Interviewer: A tryptophan in one of the target's loops lies against a helix of our minibinder. The target is a universal stress protein from Haloplanus: MPRTHLVVVNDGHNLHSALDYTCETFPDDTIVGLYVDTADDGPRSIRWDDSATPATDWIDGHREEARRHFDDAQAVADKYGVTLETVAAFGKLTDVIRQYCTQHSITTVIVGTADRDAFSSYVVADDVTRIANTAPVPVVVV

The binder starts as: MSVEELLKGFSKDEKRRIQMIALTAAVELSQSGKKLSDEEIKERIKEILENDDYFDEEDKELFEKHKDVVVSVVKLFQERMGKYYWFRN

Backbone model:
């Protein structure tokens, strides 16, 4: 029976371990790589004098960043013969996951943890807790 | 049609303001995952302009004069984002 799993592929969420787990555990299921672009400063970061088309350059840069994350994720999935589906969204990670799961039939959310000795481990741990508390489907922390 | 073609005849400052309004809206609307009507997009832009101190009275006046142009730019930005980005068709 086909299932669909949503894997967070953001930097800091140990996408290699998350994808290794997902592809090993669910090799016949649909796997969707989710990149959430926080756009920290948002459009306010644009330097309007840097080019002739600063707004479209900003969009293109964020789109290219998403592509890089998906290419990295796909390189891991390739080891297992899995072709990922991909989706990117602007927003906060927990909100995007909740909304996506509400709009789509998602079996499981998979999210990796940060390296245990990195400063980012506290931010990632908080994200994981919020995802587990708000997602309408099971969450696997890898 | 390109953003450049849509914005012919606007000053450099007006082009910057319109694009900033439109891009802010496009980013926010990508979070919803829902396709919005032109009127819904206009209403959301009005809310953004009222609640975000970044936008001044000139931005508000410019939007009020050129709502349809601003919405068209929002849609072009959404289209340009959309290859990997979550927009409902």
């Amino acid at each position: 029976m086909p299932r669909t799993h949503l894997v967070v592929v953001n930097d800091g969420h140990n996408l290699h371990s998350a994808l290794d787990y997902t592809c090993e555990t669910f090799p016949d299921d649909t796997i969707v790589g989710l990149y959430v672009d926080t756009a920290d400063d948002g459009p306010r970061s644009i330097r309007w004098d840097d080019s002739a088309t600063p707004a479209t350059d900003w969009i293109d840069g964020h789109r290219e960043e998403a592509r890089r994350h998906f290419d990295d994720a796909q390189a891991v999935a390739d080891k297992y013969g899995v072709t990922l589906e991909t989706v990117a969204a602007f927003g906060k990670l927990t909100d995007v996951i909740r909304q996506y799961c509400t709009q789509h039939s998602i079996t499981t959310v998979i999210v990796g943890t940060a390296d245990r000795d990195a400063f980012s481990s506290y931010v990632v741990a908080d994200d994981v807790t919020r995802i587990a508390n708000t997602a309408p489907v099971p969450v696997v922390v890898v | 049609m390109s953003v450049e073609e849509l914005l012919k005849g606007f000053s450099k400052d007006e082009k910057r303001r319109i694009q900033m309004i439109a891009l802010t809206a496009a980013v926010e609307l990508s979070q919803s995952g829902k396709k919005l009507s032109d009127e819904e997009i206009k209403e959301r832009i009005k809310e953004i302009l009222e609640n975000d101190d970044y936008f001044d009275e000139e931005d508000k006046e410019l939007f009020e004069k050129h709502k349809d142009v601003v919405v068209s730019v929002v849609k072009l930005f959404q289209e340009r984002m959309g290859k990997y980005y979550w927009f409902r068709n």

What surrounds that tryptophan?

Designer: Target W48 meets binder R16, Q19 and M20. Further along, binder helices cover target P43, W58, I59 and F90, and the binder's tail reaches the strand around A88. All structures and outcomes here are computed, with no assay behind them.

Interviewer: Each step edits the reference, the best design so far. Binder M81 rests on target I59 and F90. Is M81Y an upgrade?

Designer: No, a predicted downgrade. Tyrosine keeps both contacts and adds W58, but flexible methionine may fit this hollow better than a rigid ring.

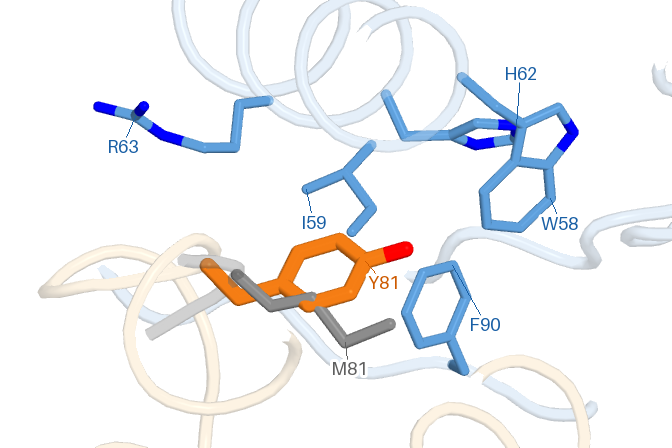
M81Y beside target W58, I59 and F90, with the old side chain gray, the new one orange and target residues blue. The close-ups each come from a single predicted structure, whose polar contacts are dashed; the description keeps to bonds found in a majority of the models.

Interviewer: Binder Q19 touches target W48 and A55, and binder Y54 leans on R44. What should Q19N+Y54D do?

Designer: It is expected to diminish binding. D54 forms a salt bridge with R44 and binder K12 reaches target D50, but the shorter N19 loses A55. Lost packing may outweigh the charge pair.

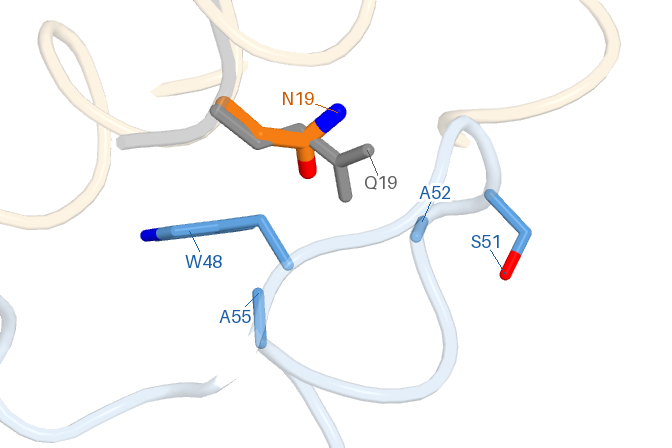
Q19N near target W48 and A55.

Interviewer: Binder L23 sits among target P43, A55, W58 and I59, while binder Q31 touches F90 and G91. Does L23F+Q31R improve or spoil binding?

Designer: It spoils predicted binding badly. F23 trades A55 for I46, R31 leaves its neighbours for a backbone hydrogen bond to Q103, and binder V27 loses W58. Crowding by the ring is plausible, though either edit could be responsible.

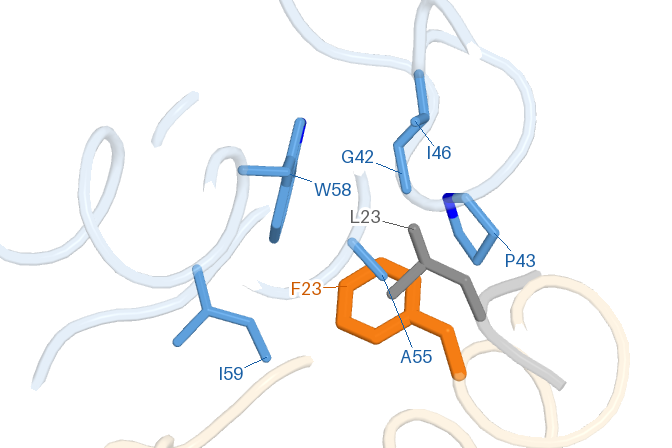
L23F among target P43, I46, A55, W58 and I59.

Interviewer: Binder F77 covers target A55 and I59. Binder R80 touches T56 and I59, pairs with D60 and makes a backbone hydrogen bond to R63. Does F77N+R80E hold on as well?

Designer: No, far less well in the model. N77 loses A55, and E80 pairs with R63 but puts negative charge beside D60. Repulsion and reduced hydrophobic cover probably both matter.

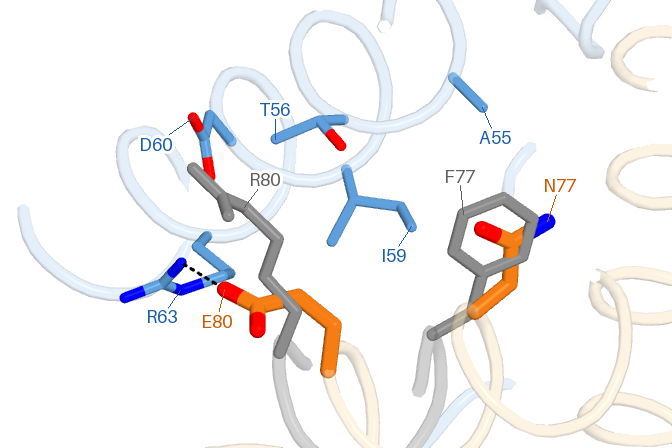
F77N+R80E near target A55, I59, D60 and R63.

Interviewer: Binder S32 grazes target Q99 and Q103. Binder W86 lies against V87, A89, V96, Q99, Y100, Q103 and H104, pairing backbones with A88. Should we expect improvement from S32E+W86S?

Designer: Yes, improvement is expected, and this becomes the reference. E32 only brushes Q99, and S86 only brushes target T86, so their contacts don't explain it. The tail rearranges, with binder Y85 now pairing with A88, which may suit the strand better. Neither edit can be credited alone.

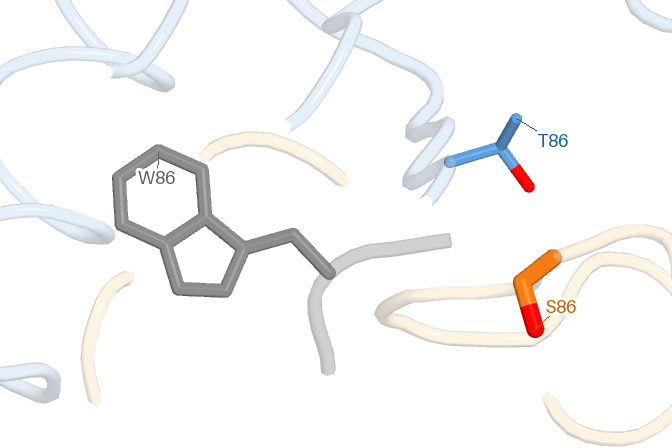
W86S near target T86, with the old binder laid onto the new pose.

Interviewer: Besides that pairing, binder Y85 touches target R63, A88, A89 and F90. Binder F87 lies on A66, R67 and F70, with a backbone hydrogen bond to T86. Is Y85R+F87T a stronger binder?

Designer: No, it is predicted to be much weaker. The pose shifts, R85 just grazes T86 and T87 finds no stable contact. Removing both rings probably unmoors the tail.

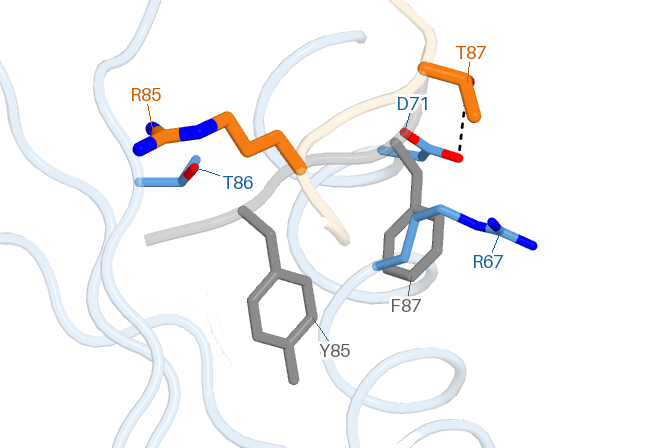
Y85R+F87T near target R67, D71 and T86, with the old binder laid onto the new pose.

Interviewer: Is F87P, replacing only the ring on target A66, R67 and F70, an upgrade?

Designer: No, a computed downgrade. P87 makes no lasting contact, likely because proline cannot span that patch and restricts the backbone.

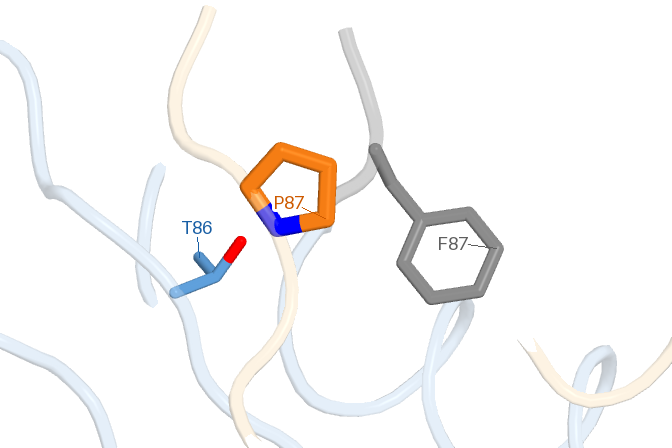
F87P near target T86, with the old binder laid onto the new pose.

Interviewer: What about Y85N, at the ring between target R63 and F90?

Designer: It is expected to diminish binding sharply. N85 keeps the backbone bond to A88 but loses the packing, suggesting that strand pairing alone is insufficient.

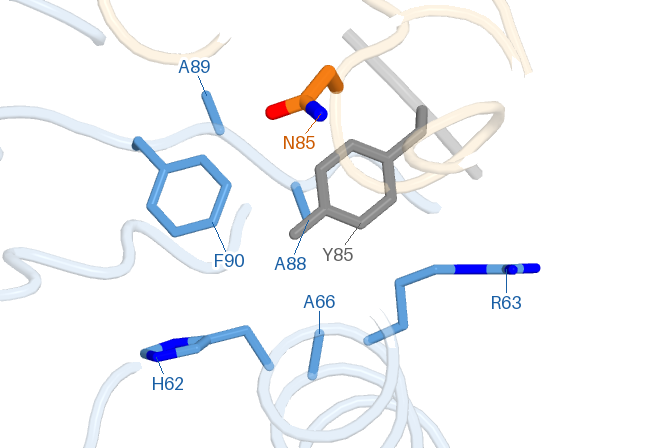
Y85N near target R63, A88, A89 and F90.

Interviewer: Binder R80 pairs with target D60, and binder M81 covers I59 and F90. Does R80P+M81R help or hurt?

Designer: It hurts predicted binding severely. Neither new residue keeps a stable contact. Proline may disrupt the helix, while arginine brings charge to a hydrophobic patch.

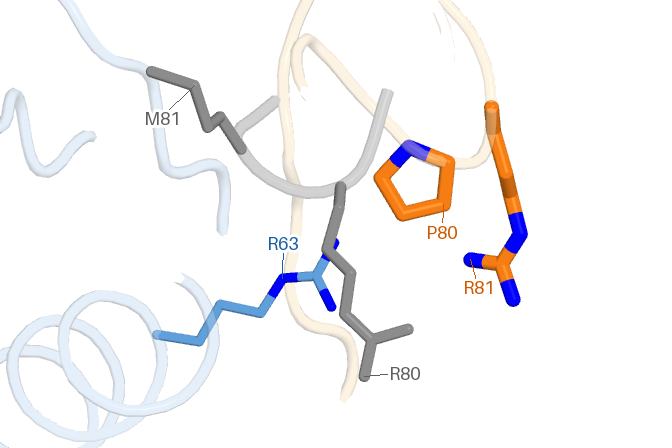
R80P+M81R near target R63, with the old binder laid onto the new pose.

Interviewer: Binder L23 still touches target P43, A55, W58 and I59. Does L23V hold on as well?

Designer: No, less well in the model. Valine keeps the others but loses P43, so it is probably too short to fill the pocket.

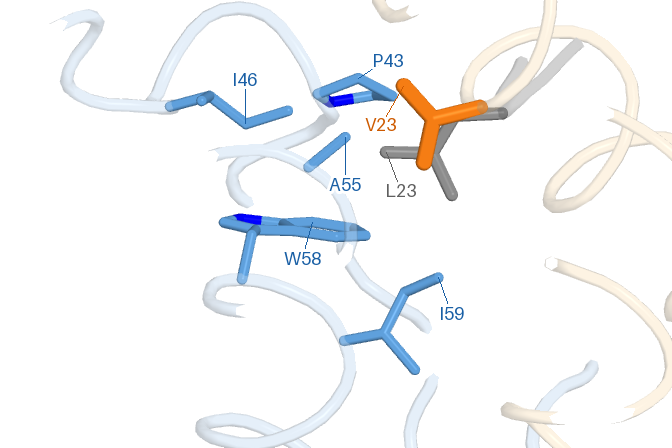
L23V among target P43, A55, W58 and I59.

Interviewer: Should we expect F87R to improve on the ring's contact with target A66, R67 and F70?

Designer: No, expect a decline. R87 merely skims T86. A positive side chain seems a poor replacement beside F70 and the positive R67.

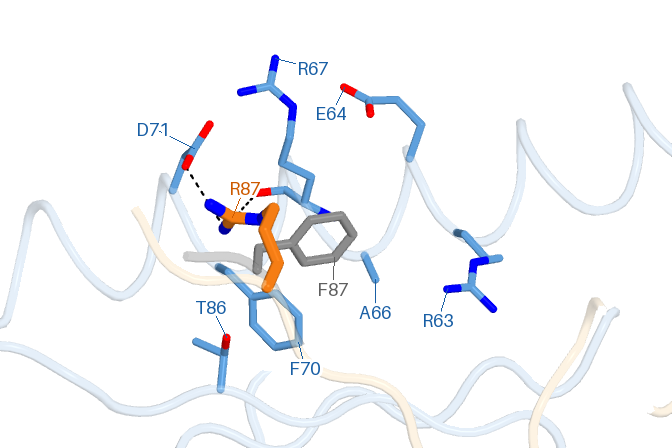
F87R near target A66, R67, F70 and T86.

Interviewer: Binder R80 touches target T56, I59 and R63, and pairs with D60. Is R80M stronger?

Designer: No, it is modelled as weaker. Methionine preserves the packing and the backbone bond to R63 but loses the salt bridge, suggesting that the charge matters.

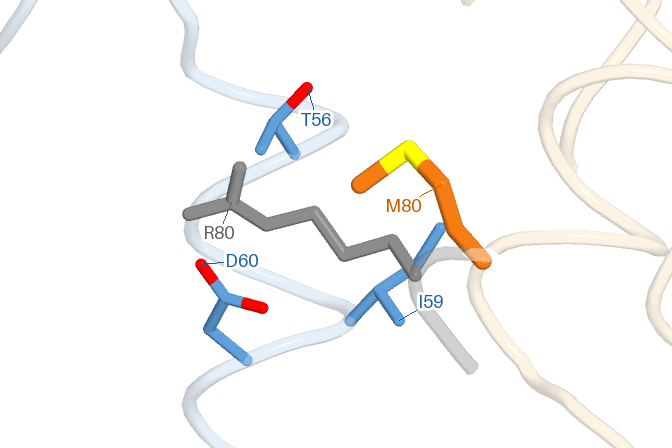
R80M near target T56, I59 and D60.

Interviewer: Binder G82 grazes target R63, and F87 covers the F70 patch. Is G82W+F87S an upgrade?

Designer: No, a predicted downgrade. W82 only brushes A88 and S87 finds no steady partner. The new ring apparently does not make up for the lost one.

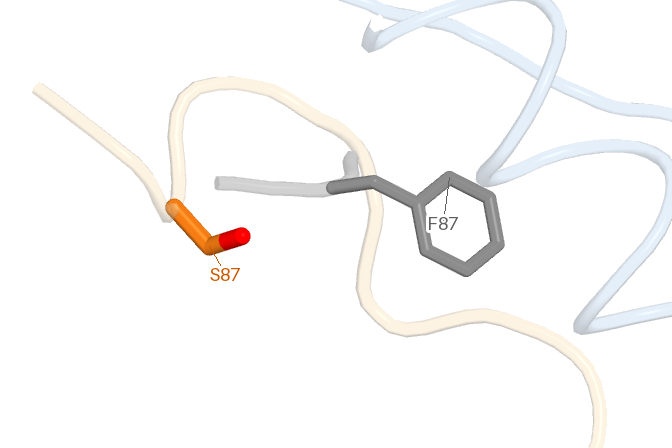
F87S with no target residue close enough to draw, the old binder laid onto the new pose.

Interviewer: What is expected from Y85D, where the tyrosine packs around target A88 and pairs with its backbone?

Designer: Greatly diminished binding is expected. D85 keeps neither packing nor pairing. A short, charged side chain probably cannot settle against A89 and F90.

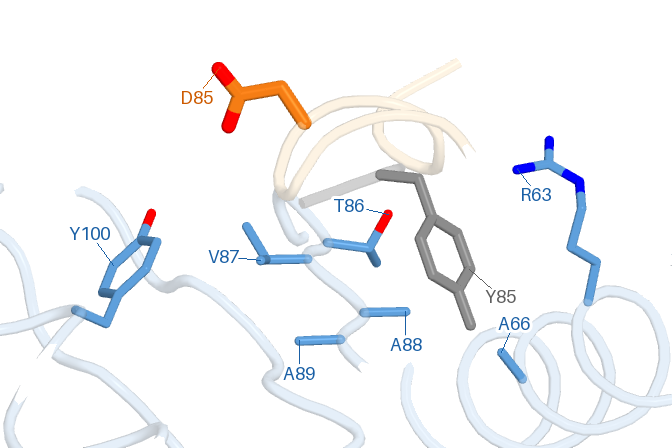
Y85D near target R63, A88 and A89.

Interviewer: Binder S86 skims target T86, and R80 has its salt bridge to D60. Does R80M+S86H improve or spoil things?

Designer: It spoils predicted binding badly. M80 again loses the salt bridge, while H86 touches V87 and hydrogen-bonds to the T86 backbone. The drop exceeds that of R80M alone, so histidine seems to add a cost its contacts don't explain.

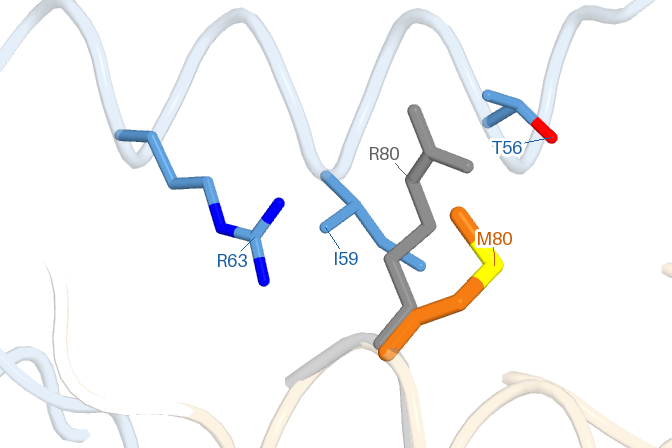
R80M near target T56, I59 and R63, with the old binder laid onto the new pose.

Interviewer: Binder Y84 lies on target V87, A89, Y100 and H104, and hydrogen-bonds to Q103. Does Y84D hold on as well?

Designer: Yes, even better in the model, so it becomes the reference. D84 touches F70, hydrogen-bonds to T86 and takes over the backbone pairing with A88. Binder Y85 moves toward D37, and binder F87 takes the Y100 patch. The gain probably comes from this whole rearrangement.

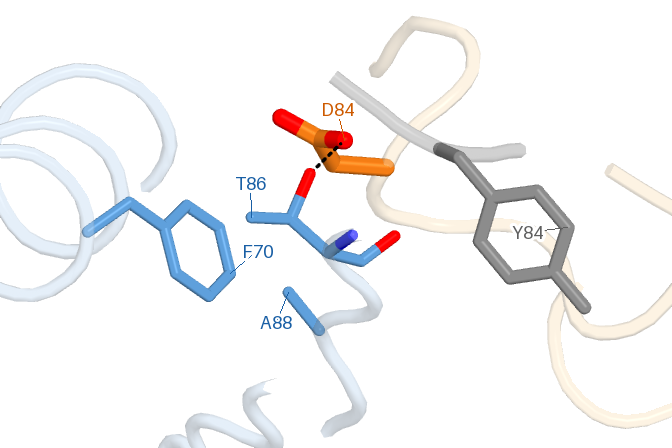
Y84D near target F70, T86 and A88, with the old binder laid onto the new pose.

Interviewer: Binder Y85 now hydrogen-bonds to target D37 and the H62 backbone, amid R63, A66, A88, A89 and F90. Binder F87 covers V87, A89, Q99 and Y100. Should Y85W+F87P improve the binder?

Designer: No, expect a decline. W85 keeps the packing but loses both hydrogen bonds, and P87 has no stable contact. Either loss could account for it.

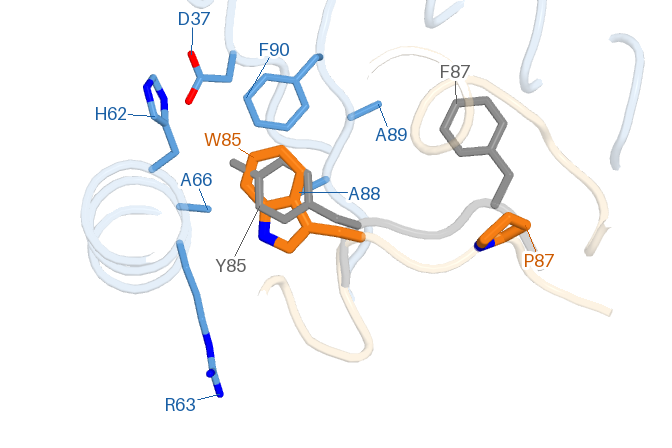
Y85W+F87P near target D37, H62, A88 and F90.

Interviewer: Is Y85I stronger, replacing just that tyrosine beside target D37 and H62?

Designer: No, it is predicted to be far weaker. The pose shifts, and I85 moves to V87, A89 and Y100, pairing backbones with A88. Binder V27 loses F90. Hydrophobicity alone apparently cannot replace tyrosine's ring and hydroxyl.

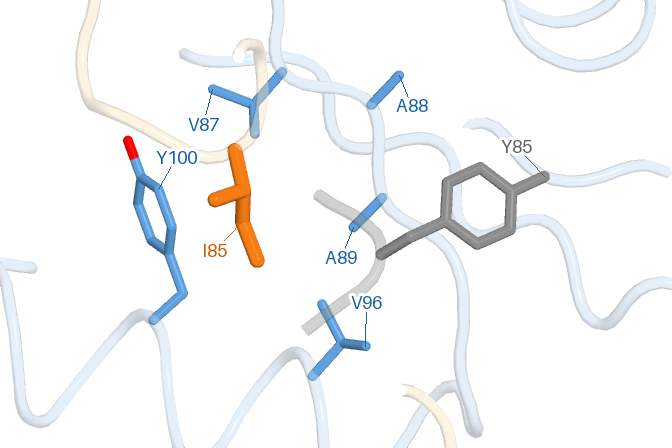
Y85I near target V87, A89 and Y100, with the old binder laid onto the new pose.

Interviewer: Which design is best overall?

Designer: The one carrying S32E+Y84D+W86S, with a confidently modelled interface and far better predicted binding than the start. Its sequence is: MSVEELLKGFSKDEKRRIQMIALTAAVELSQEGKKLSDEEIKERIKEILENDDYFDEEDKELFEKHKDVVVSVVKLFQERMGKDYSFRN

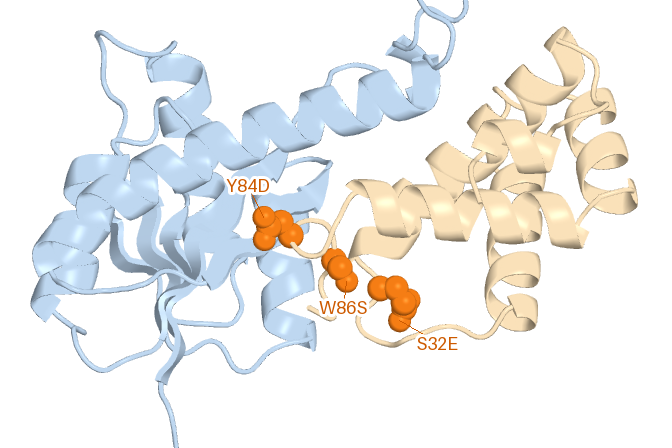
The final complex, with the target pale blue, the binder pale orange and the changed side chains as orange spheres.

Interviewer: What does this target want from a binder?

Designer: The predictions favor medium-sized hydrophobic side chains over target P43, W58, I59 and F90, namely binder L23 and M81, flanked by V27 and F77. Binder R16, Q19 and M20 cover W48, and position 80 is best left positive, facing D60.

In the tail, they favor aspartate at 84 bonding to target T86 and A88, tyrosine at 85 reaching D37 and H62, and phenylalanine at 87 against Y100. Small serine suits 86 better than histidine appears to.

They disfavor shortening L23, putting a ring at 81, removing the charge at 80, and replacing the rings at 85 or 87. Added contacts are no guarantee of a predicted gain, and because this tail rearranges, each edit must be judged by where its neighbours end up too.